Engineer: The target is a TlpA family protein disulfide reductase from Flavobacteriaceae: MKNILILFLSFGLFVHGQKKQDSIEYDIEKLKEQHGLVHFMKDQATDFNVKMINGDTIKLSDLKGKVVLLNFWATWCGPCLAEFKEIPEKILKPFNNDNFFFLSISRGEREGKVKRMMSKLKESGIEFNVGIDPKKEIWNMYATKYIPKNFVIDKNGIIRYIYSGYSEESVNILANEIKKLLAE

The starting minibinder is: MDELAELLGVTRVELEVQILQRDYAAEYYKELGIDEEEDNEDEEMTEEAWALWEEFKKEFEKGVKEIKEAAQ

Predicted complex (target, then binder):
Amino acid sequence: MKNILILFLSFGLFVHGQKKQDSIEYDIEKLKEQHGLVHFMKDQATDFNVKMINGDTIKLSDLKGKVVLLNFWATWCGPCLAEFKEIPEKILKPFNNDNFFFLSISRGEREGKVKRMMSKLKESGIEFNVGIDPKKEIWNMYATKYIPKNFVIDKNGIIRYIYSGYSEESVNILANEIKKLLAE
Amino acid sequence: MDELAELLGVTRVELEVQILQRDYAAEYYKELGIDEEEDNEDEEMTEEAWALWEEFKKEFEKGVKEIKEAAQ
């Protein structure tokens, strides 16, 4: 049995702002490293090919003209799976048109494991195509840590929004950003 | 903080929530023995892992409420 130690107090103190540092200027490069970012907003999204579990291969640059939600996840990621429960209703259904593409990629996992998870999720009403990135080659172009990780890419292939993690409102925020970019 | 928020295209409150979620998720994975930077090929979502996630989610959402209240 794993030792379950929850350090909520130190976590809250660290983030709560009780250590106000009024004169601290964040080093952007240090913040990038701390947040596991390779790409920033306004970057041209790095092109790649990804094998999808349905057998298709998708090249990111072929999606120019569409708003793309590029999503990185893994089968062991509780927050990612919680996010997936919201995706059909909040992302796929409202944006079911030719101008939007949901590109979800499992980072660092073999095809068989990913297929098994998606088959299990289908039994719960969660069904969409996902890509595989077993060597993290695509993941490493975009980030180094913290999943779920979401990049909202506009019709010209430019990263316009980056969201790390999952919260009660995070999928609503992503949907709002997608809607804005679709109207451009 | 404002510079990172701008680089991500989020508000300051949204960034604070993301940082909080990140730190709770990191502790969750630490309790499970998951290194997010590793392969993790052998890891599975067990019933214990799901139960632990629910406990972390509960505390995380409480922290989110505090952040939003402080920003009023």
């Amino acid at each position: 049995m794993k030792n379950i130690l929850i350090l909520f107090l130190s976590f809250g103190l660290f983030v709560h702002g009780q250590k106000k540092q009024d004169s601290i200027e964040y080093d952007i490069e240090k913040l990038k490293e701390q947040h596991g970012l390779v790409h920033f907003m306004k970057d041209q999204a790095t092109d790649f090919n990804v094998k999808m579990i349905n057998g298709d291969t998708i090249k990111l640059s072929d999606l120019k003209g569409k708003v793309v939600l590029l999503n990185f996840w893994a089968t062991w990621c509780g927050p990612c799976l919680a996010e997936f429960k919201e995706i059909p209703e909040k992302i796929l259904k409202p944006f079911n048109n030719d101008n939007f593409f949901f590109l979800s990629i499992s980072r660092g996992e073999r095809e068989g494991k990913v297929k098994r998870m998606m088959s299990k999720l289908k039994e719960s009403g969660i069904e969409f195509n996902v890509g595989i990135d077993p060597k993290k080659e695509i993941w490493n172009m975009y980030a180094t840590k913290y999943i779920p990780k979401n990049f909202v890419i506009d019709k010209n292939g430019i990263i316009r929004y980056i969201y790390s993690g999952y919260s009660e409102e995070s999928v609503n925020i992503l949907a709002n950003e997608i809607k804005k970019l679709l109207a451009e | 903080m404002d510079e990172l928020a701008e680089l991500l295209g989020v508000t300051r409150v949204e960034l604070e929530v993301q940082i909080l979620q990140r730190d709770y998720a990191a502790e969750y994975y630490k309790e499970l023995g998951i290194d997010e930077e590793e392969d993790n090929e052998d890891e599975e979502m067990t019933e214990e892992a799901w139960a632990l996630w629910e406990e972390f989610k509960k505390e995380f959402e409480k922290g989110v409420k505090e952040i939003k209240e402080a920003a009023q």

Every effect on binding discussed here, like every structure, comes from computation and not from experiment.

Give a verdict on Q21F: tighter, looser, or the same predicted binding?

Analyst: Much tighter, by prediction, so it is carried forward. In the binder's second helix, Gln21 rests only against target Gly165. Phe21 also reaches target Pro79, Pro148 and Tyr166, suggesting that this largely nonpolar patch suits a broad aromatic ring.

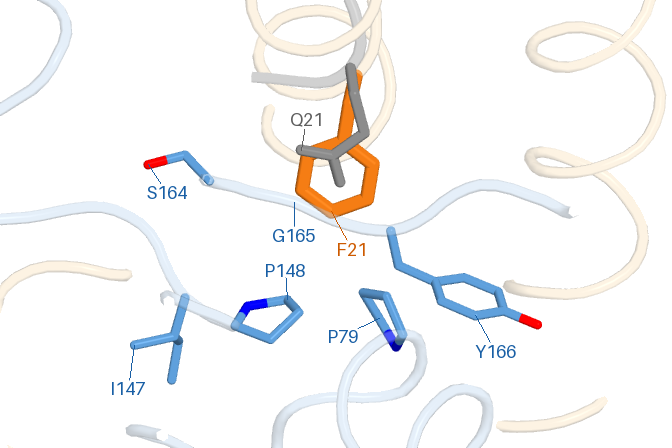
Q21F near target Pro79, Pro148, Gly165 and Tyr166, with the old side chain gray, the new one orange and target residues blue. Only one of the repeated predictions is pictured each time, with dashes for its possible hydrogen bonds; the description keeps to bonds found in a majority of the models.

Engineer: How does L15N fare against the best design so far?

Analyst: Far worse, with no reliable binding pose predicted. Binder Leu15, in the second helix, has no consistent target contact, so the interface doesn't explain this. Asparagine may weaken the helix or the binder's own packing.

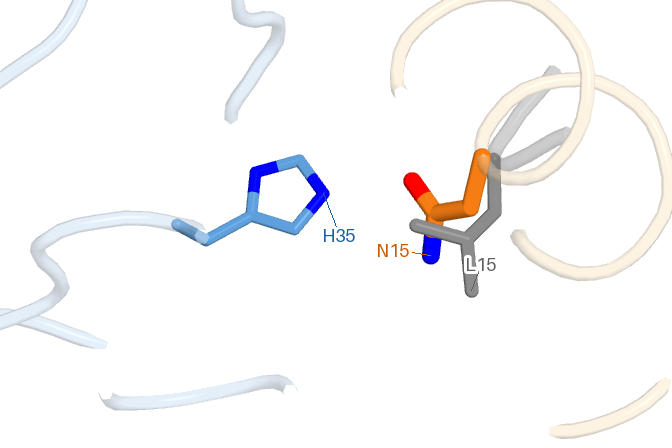
L15N overlaid on the earlier pose, near target His35.

Engineer: If E36P+K57Q were built, would it beat the best design so far?

Analyst: Most likely, yes, and both mutations are kept. In the binder's long loop, Pro36 preserves the glutamate's backbone hydrogen bond to target Arg107 and adds packing on target Trp76. In the third helix, Gln57 settles against target Tyr166, which the lysine only grazes. Either could account for the predicted gain.

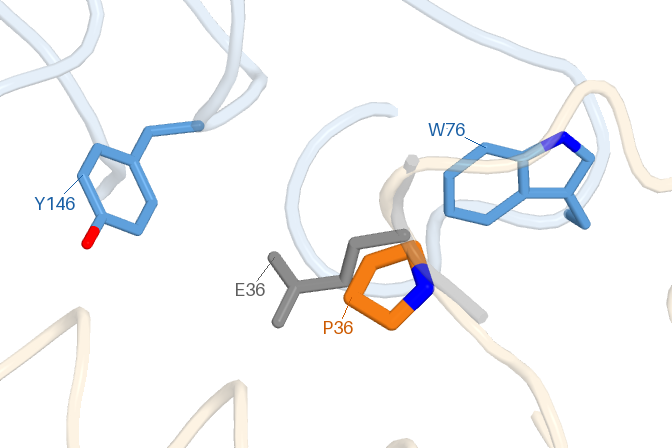
E36P beside target Trp76 and Tyr146.

Engineer: Any binding benefit from E14K+E41T?

Analyst: None. It's a large predicted liability, leaving no dependable pose. Binder Glu14, in the second helix, hydrogen-bonds to target Tyr161 and leans on Ile173, while Glu41, in the long loop, engages target Arg110 and Lys113. Reversing one charge and removing the other could each be costly.

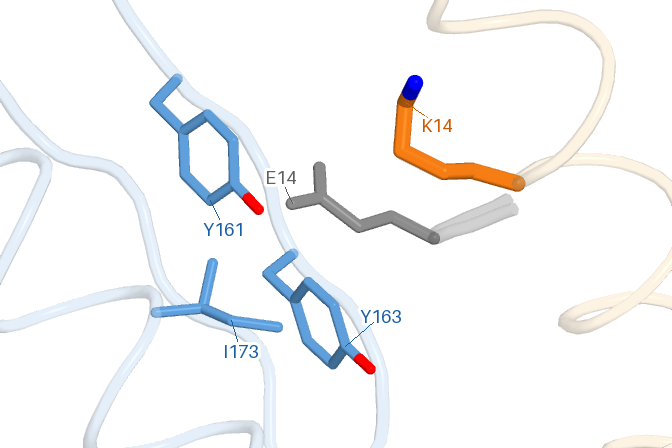
E14K overlaid on the earlier pose, near target Tyr161, Tyr163 and Ile173.

Engineer: Is N40E tighter, looser, or the same?

Analyst: Much looser in the model. Binder Asn40, in the long loop, lies against target Trp76, and its backbone hydrogen-bonds to target Lys113. Glu40 merely brushes that lysine, the pose shifts, and neighboring hydrogen bonds to target Trp76, Arg107 and Arg110 disappear. Asparagine may help shape this loop.

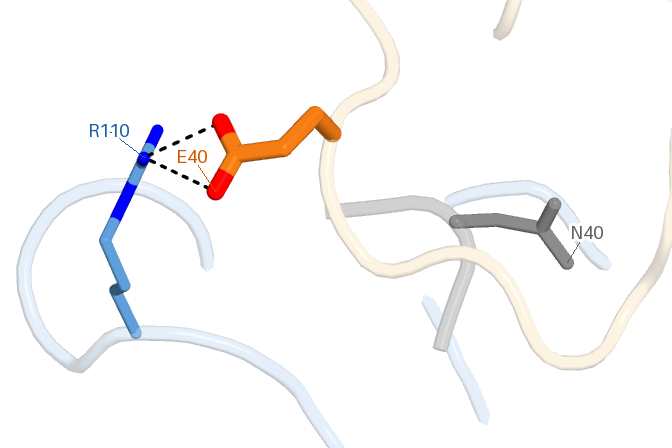
N40E near target Arg110, with the old binder overlaid on the new pose.

Engineer: How does F21L+N40V compare with the best design so far?

Analyst: It is predicted to fare far worse, with no trustworthy pose. Leucine offers less surface than Phe21 to the patch around target Pro79 and Tyr166, and branched valine may distort the binder's loop beside target Trp76. Their effects can't be separated.

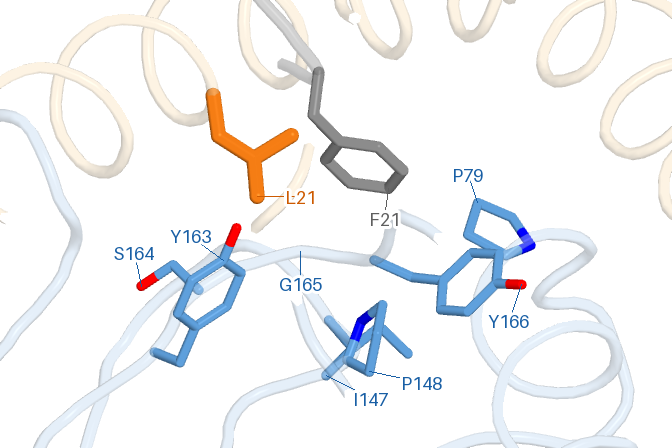
F21L near target Pro79, Pro148, Gly165 and Tyr166.

Engineer: Would D2E beat the best design so far?

Analyst: Probably not; they're predicted to be about even, so Asp2 stays. Neither acid holds a target contact from this spot in the binder's first helix. A salt bridge appears far away, between binder Glu41 and target Arg110, without an evident payoff.

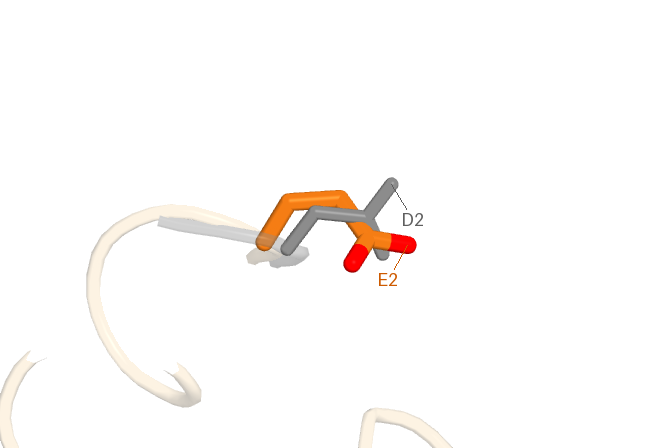
D2E, with no target residue close enough to be drawn.

Engineer: Does N40L+E44D bring any benefit?

Analyst: No, the prediction is far worse, and the pose becomes uncertain. Both sit in the binder's long loop. Leucine replaces the polar Asn40 beside target Trp76, while aspartate shortens Glu44, which forms a salt bridge with target Arg116. Every replacement of Asn40 so far accompanies a large loss, though only N40E isolates that position.

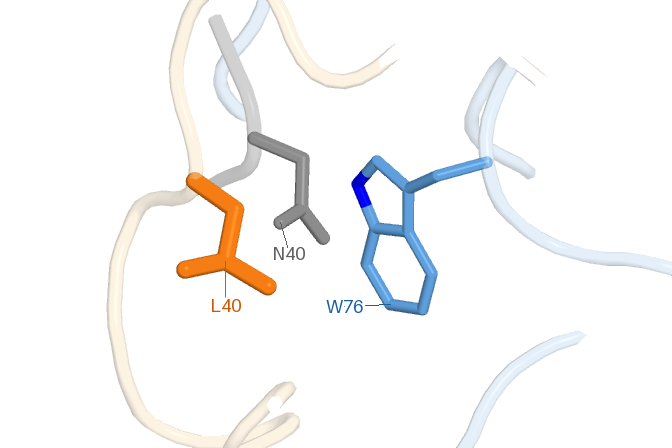
N40L beside target Trp76.

Engineer: What's the verdict on L4T?

Analyst: About the same predicted binding, so Leu4 remains. From the binder's first helix, it touches target Leu31 and His35. The smaller threonine keeps only His35, and binder Leu8 loses target Leu37. This edge of the interface seems to tolerate less packing.

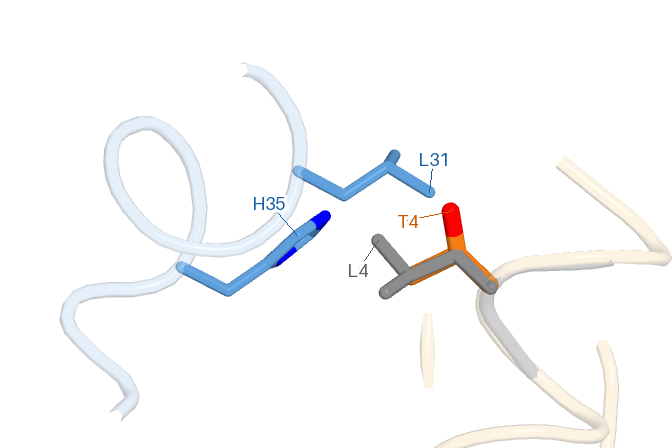
L4T near target Leu31 and His35.

Engineer: How does E38R fare?

Analyst: Far worse, by prediction. Binder Glu38, in the long loop, makes a backbone hydrogen bond to target Arg107. Arg38 only skims target Arg107 and Lys136, and binder Asp39 loses its hydrogen bond to target Trp76. A positive charge beside those basic residues plausibly unsettles the loop.

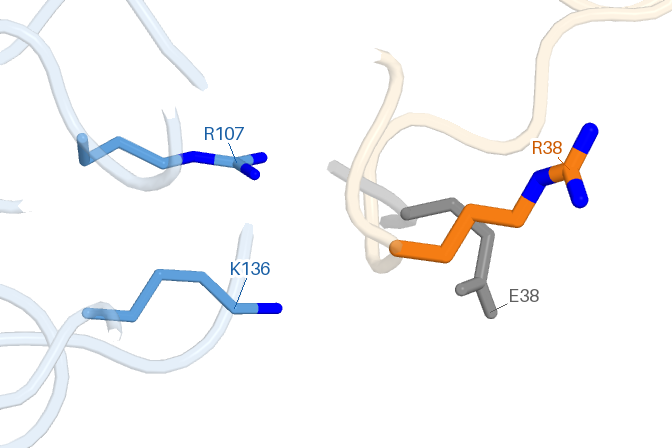
E38R near target Arg107 and Lys136.

Engineer: Would Q18E outdo the best design so far?

Analyst: Probably not; it is predicted to fall far short, without a credible pose. Binder Gln18, in the second helix, lies along target Tyr163 and Ser164 and hydrogen-bonds to the serine's backbone. Glutamate has nearly the same shape, so the likely problem is burying a negative charge against this strand.

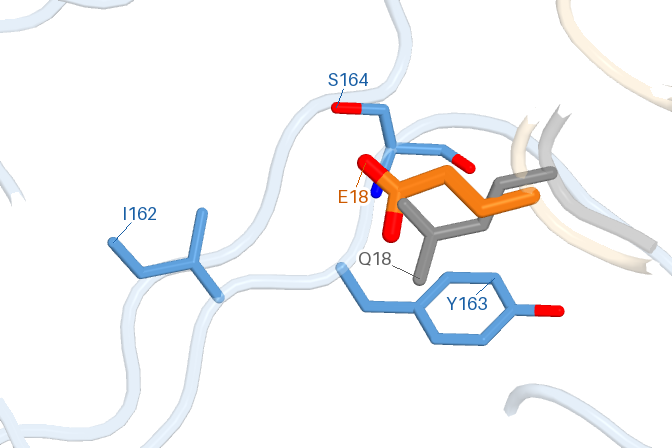
Q18E overlaid on the earlier pose, near target Ile162, Tyr163 and Ser164.

Engineer: Any gain from P36D+Q57E?

Analyst: None; a large loss is predicted. In the binder's long loop, Asp36 gains a salt bridge with target Arg107 but gives up the proline's packing on Trp76, and nearby loop hydrogen bonds vanish. In the third helix, Glu57 hardly reaches target Tyr166. The new charge pair apparently can't make up for the combined losses.

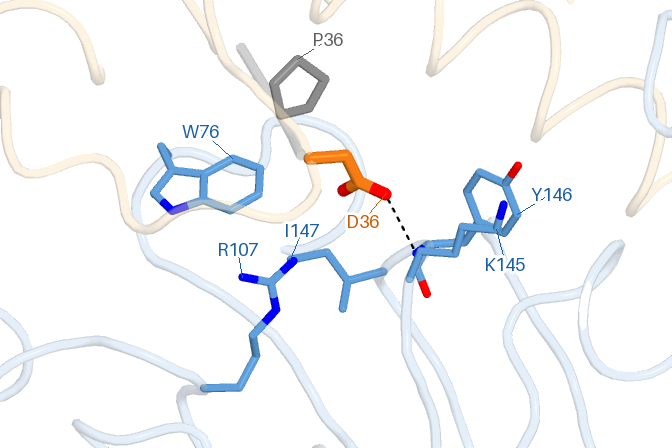
P36D near target Trp76, Arg107 and Tyr146.

Engineer: Is D39A+E61Y tighter, looser, or unchanged?

Analyst: Predicted to be much looser, with no convincing pose. Alanine removes the loop charge that pairs binder Asp39 with target Arg107 and Lys136. Binder Glu61, in the third helix, touches target Ser167 and hydrogen-bonds to the backbone of Glu168. Tyrosine would relieve the repulsion between those glutamates, but it is bulkier. Either mutation could be responsible.

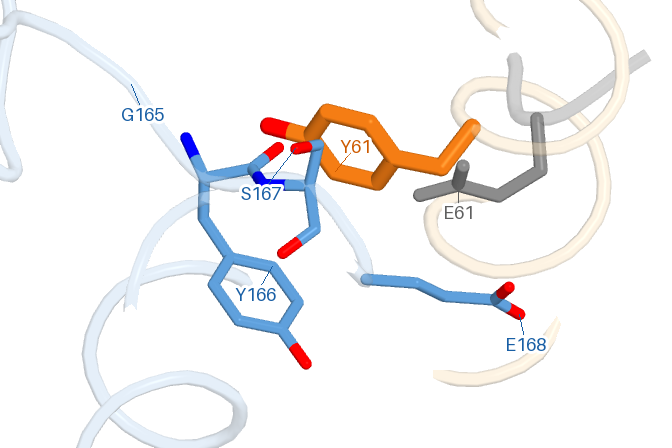
E61Y overlaid on the earlier pose, near target Tyr166, Ser167 and Glu168.

Engineer: How does P36K compare with the best design so far?

Analyst: Far worse in the prediction. Binder Pro36 contacts target Trp76 and Arg107, whereas Lys36 holds on to nothing. The pose moves, and binder residues 37 to 39 lose contacts too. Lysine may both loosen the loop and repel the basic surface.

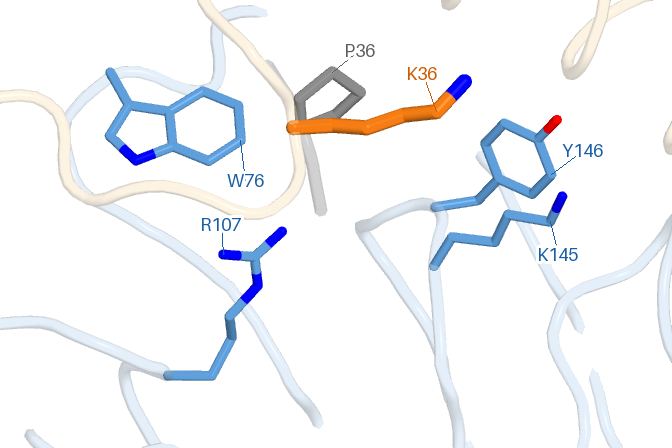
P36K near target Trp76, Arg107 and Lys145, with the old binder overlaid on the new pose.

Engineer: If Q18R were built, would it come out ahead?

Analyst: Probably not; it is predicted to fall short. From the second helix, Arg18 trades the glutamine's hydrogen bond to target Ser164 for bonds to Tyr161 and the Ile162 backbone. Meanwhile, binder Leu7 and Leu8 lose their backbone pairing with target Met41 and Ile162. The long side chain may disturb the first helix's attachment.

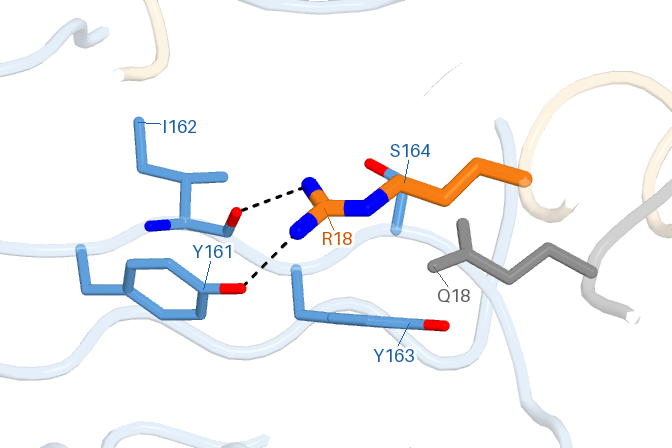
Q18R near target Tyr161, Ile162, Tyr163 and Ser164.

Engineer: Any binding benefit from Q18M+E37D?

Analyst: Yes, a predicted benefit, and both are carried forward. Binder Met18 keeps the packing on target Tyr163 and Ser164 without the hydrogen bond. In the long loop, Asp37 exchanges the glutamate's packing on target Lys145 for glancing contacts, and binder Glu41 now forms a salt bridge with target Arg110. An uncharged residue at 18 fits the earlier steps, but this step can't assign the credit.

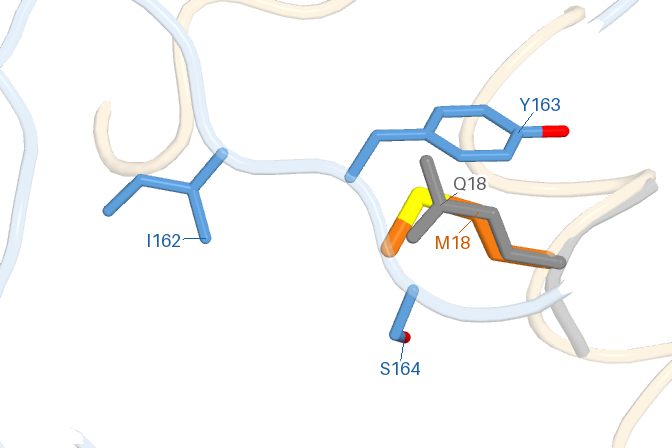
Q18M near target Ile162, Tyr163 and Ser164.

Engineer: And the verdict on G9E+E44D?

Analyst: Much looser, as modelled. Binder Gly9, in the turn after the first helix, only grazes the target. Glu9 gains a salt bridge with target Lys42, but binder Leu7 and Leu8 lose their backbone pairing, perhaps because the turn needs glycine's flexibility. In the long loop, the shorter Asp44 loses the salt bridge to target Arg116. Both could contribute.

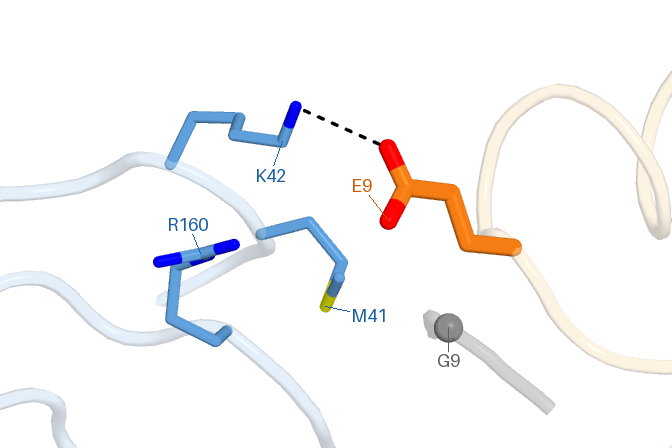
G9E near target Met41, Lys42 and Arg160.

Engineer: Which design is best overall?

Analyst: The one carrying Q18M+Q21F+E36P+E37D+K57Q, predicted to bind far better than the start, with a confidently modelled interface: MDELAELLGVTRVELEVMILFRDYAAEYYKELGIDPDEDNEDEEMTEEAWALWEEFQKEFEKGVKEIKEAAQ

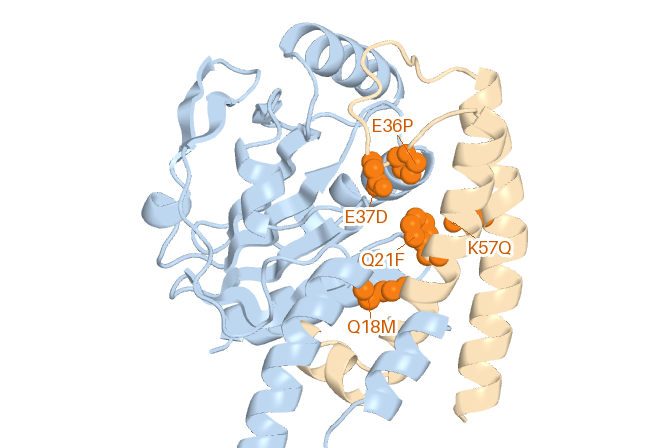
The final complex, with the target pale blue, the binder pale orange and side chains that differ from the start as orange spheres.

Engineer: What does this target want from a binder?

Analyst: The predictions most clearly favor an aromatic ring at binder position 21, against target Pro79, Pro148, Gly165 and Tyr166. They also favor an uncharged residue at 18 along target Tyr163 and Ser164, and keeping Leu15.

Around target Trp76 and its basic neighbors, they favor a loop with Pro36, Asn40 and acids at 38, 39, 41 and 44. The best design also has Glu14 at target Tyr161, Gln57 at Tyr166, and Gly9 beside the backbone pairing of Leu7 and Leu8. The evidence for several of these comes only from paired mutations. Binder positions 2 and 4 tolerate the changes tried.

The predictions argue against either charge at 18, positive charge at 36 or 38, replacing Asn40, and adding a salt bridge at the expense of existing packing or backbone hydrogen bonds.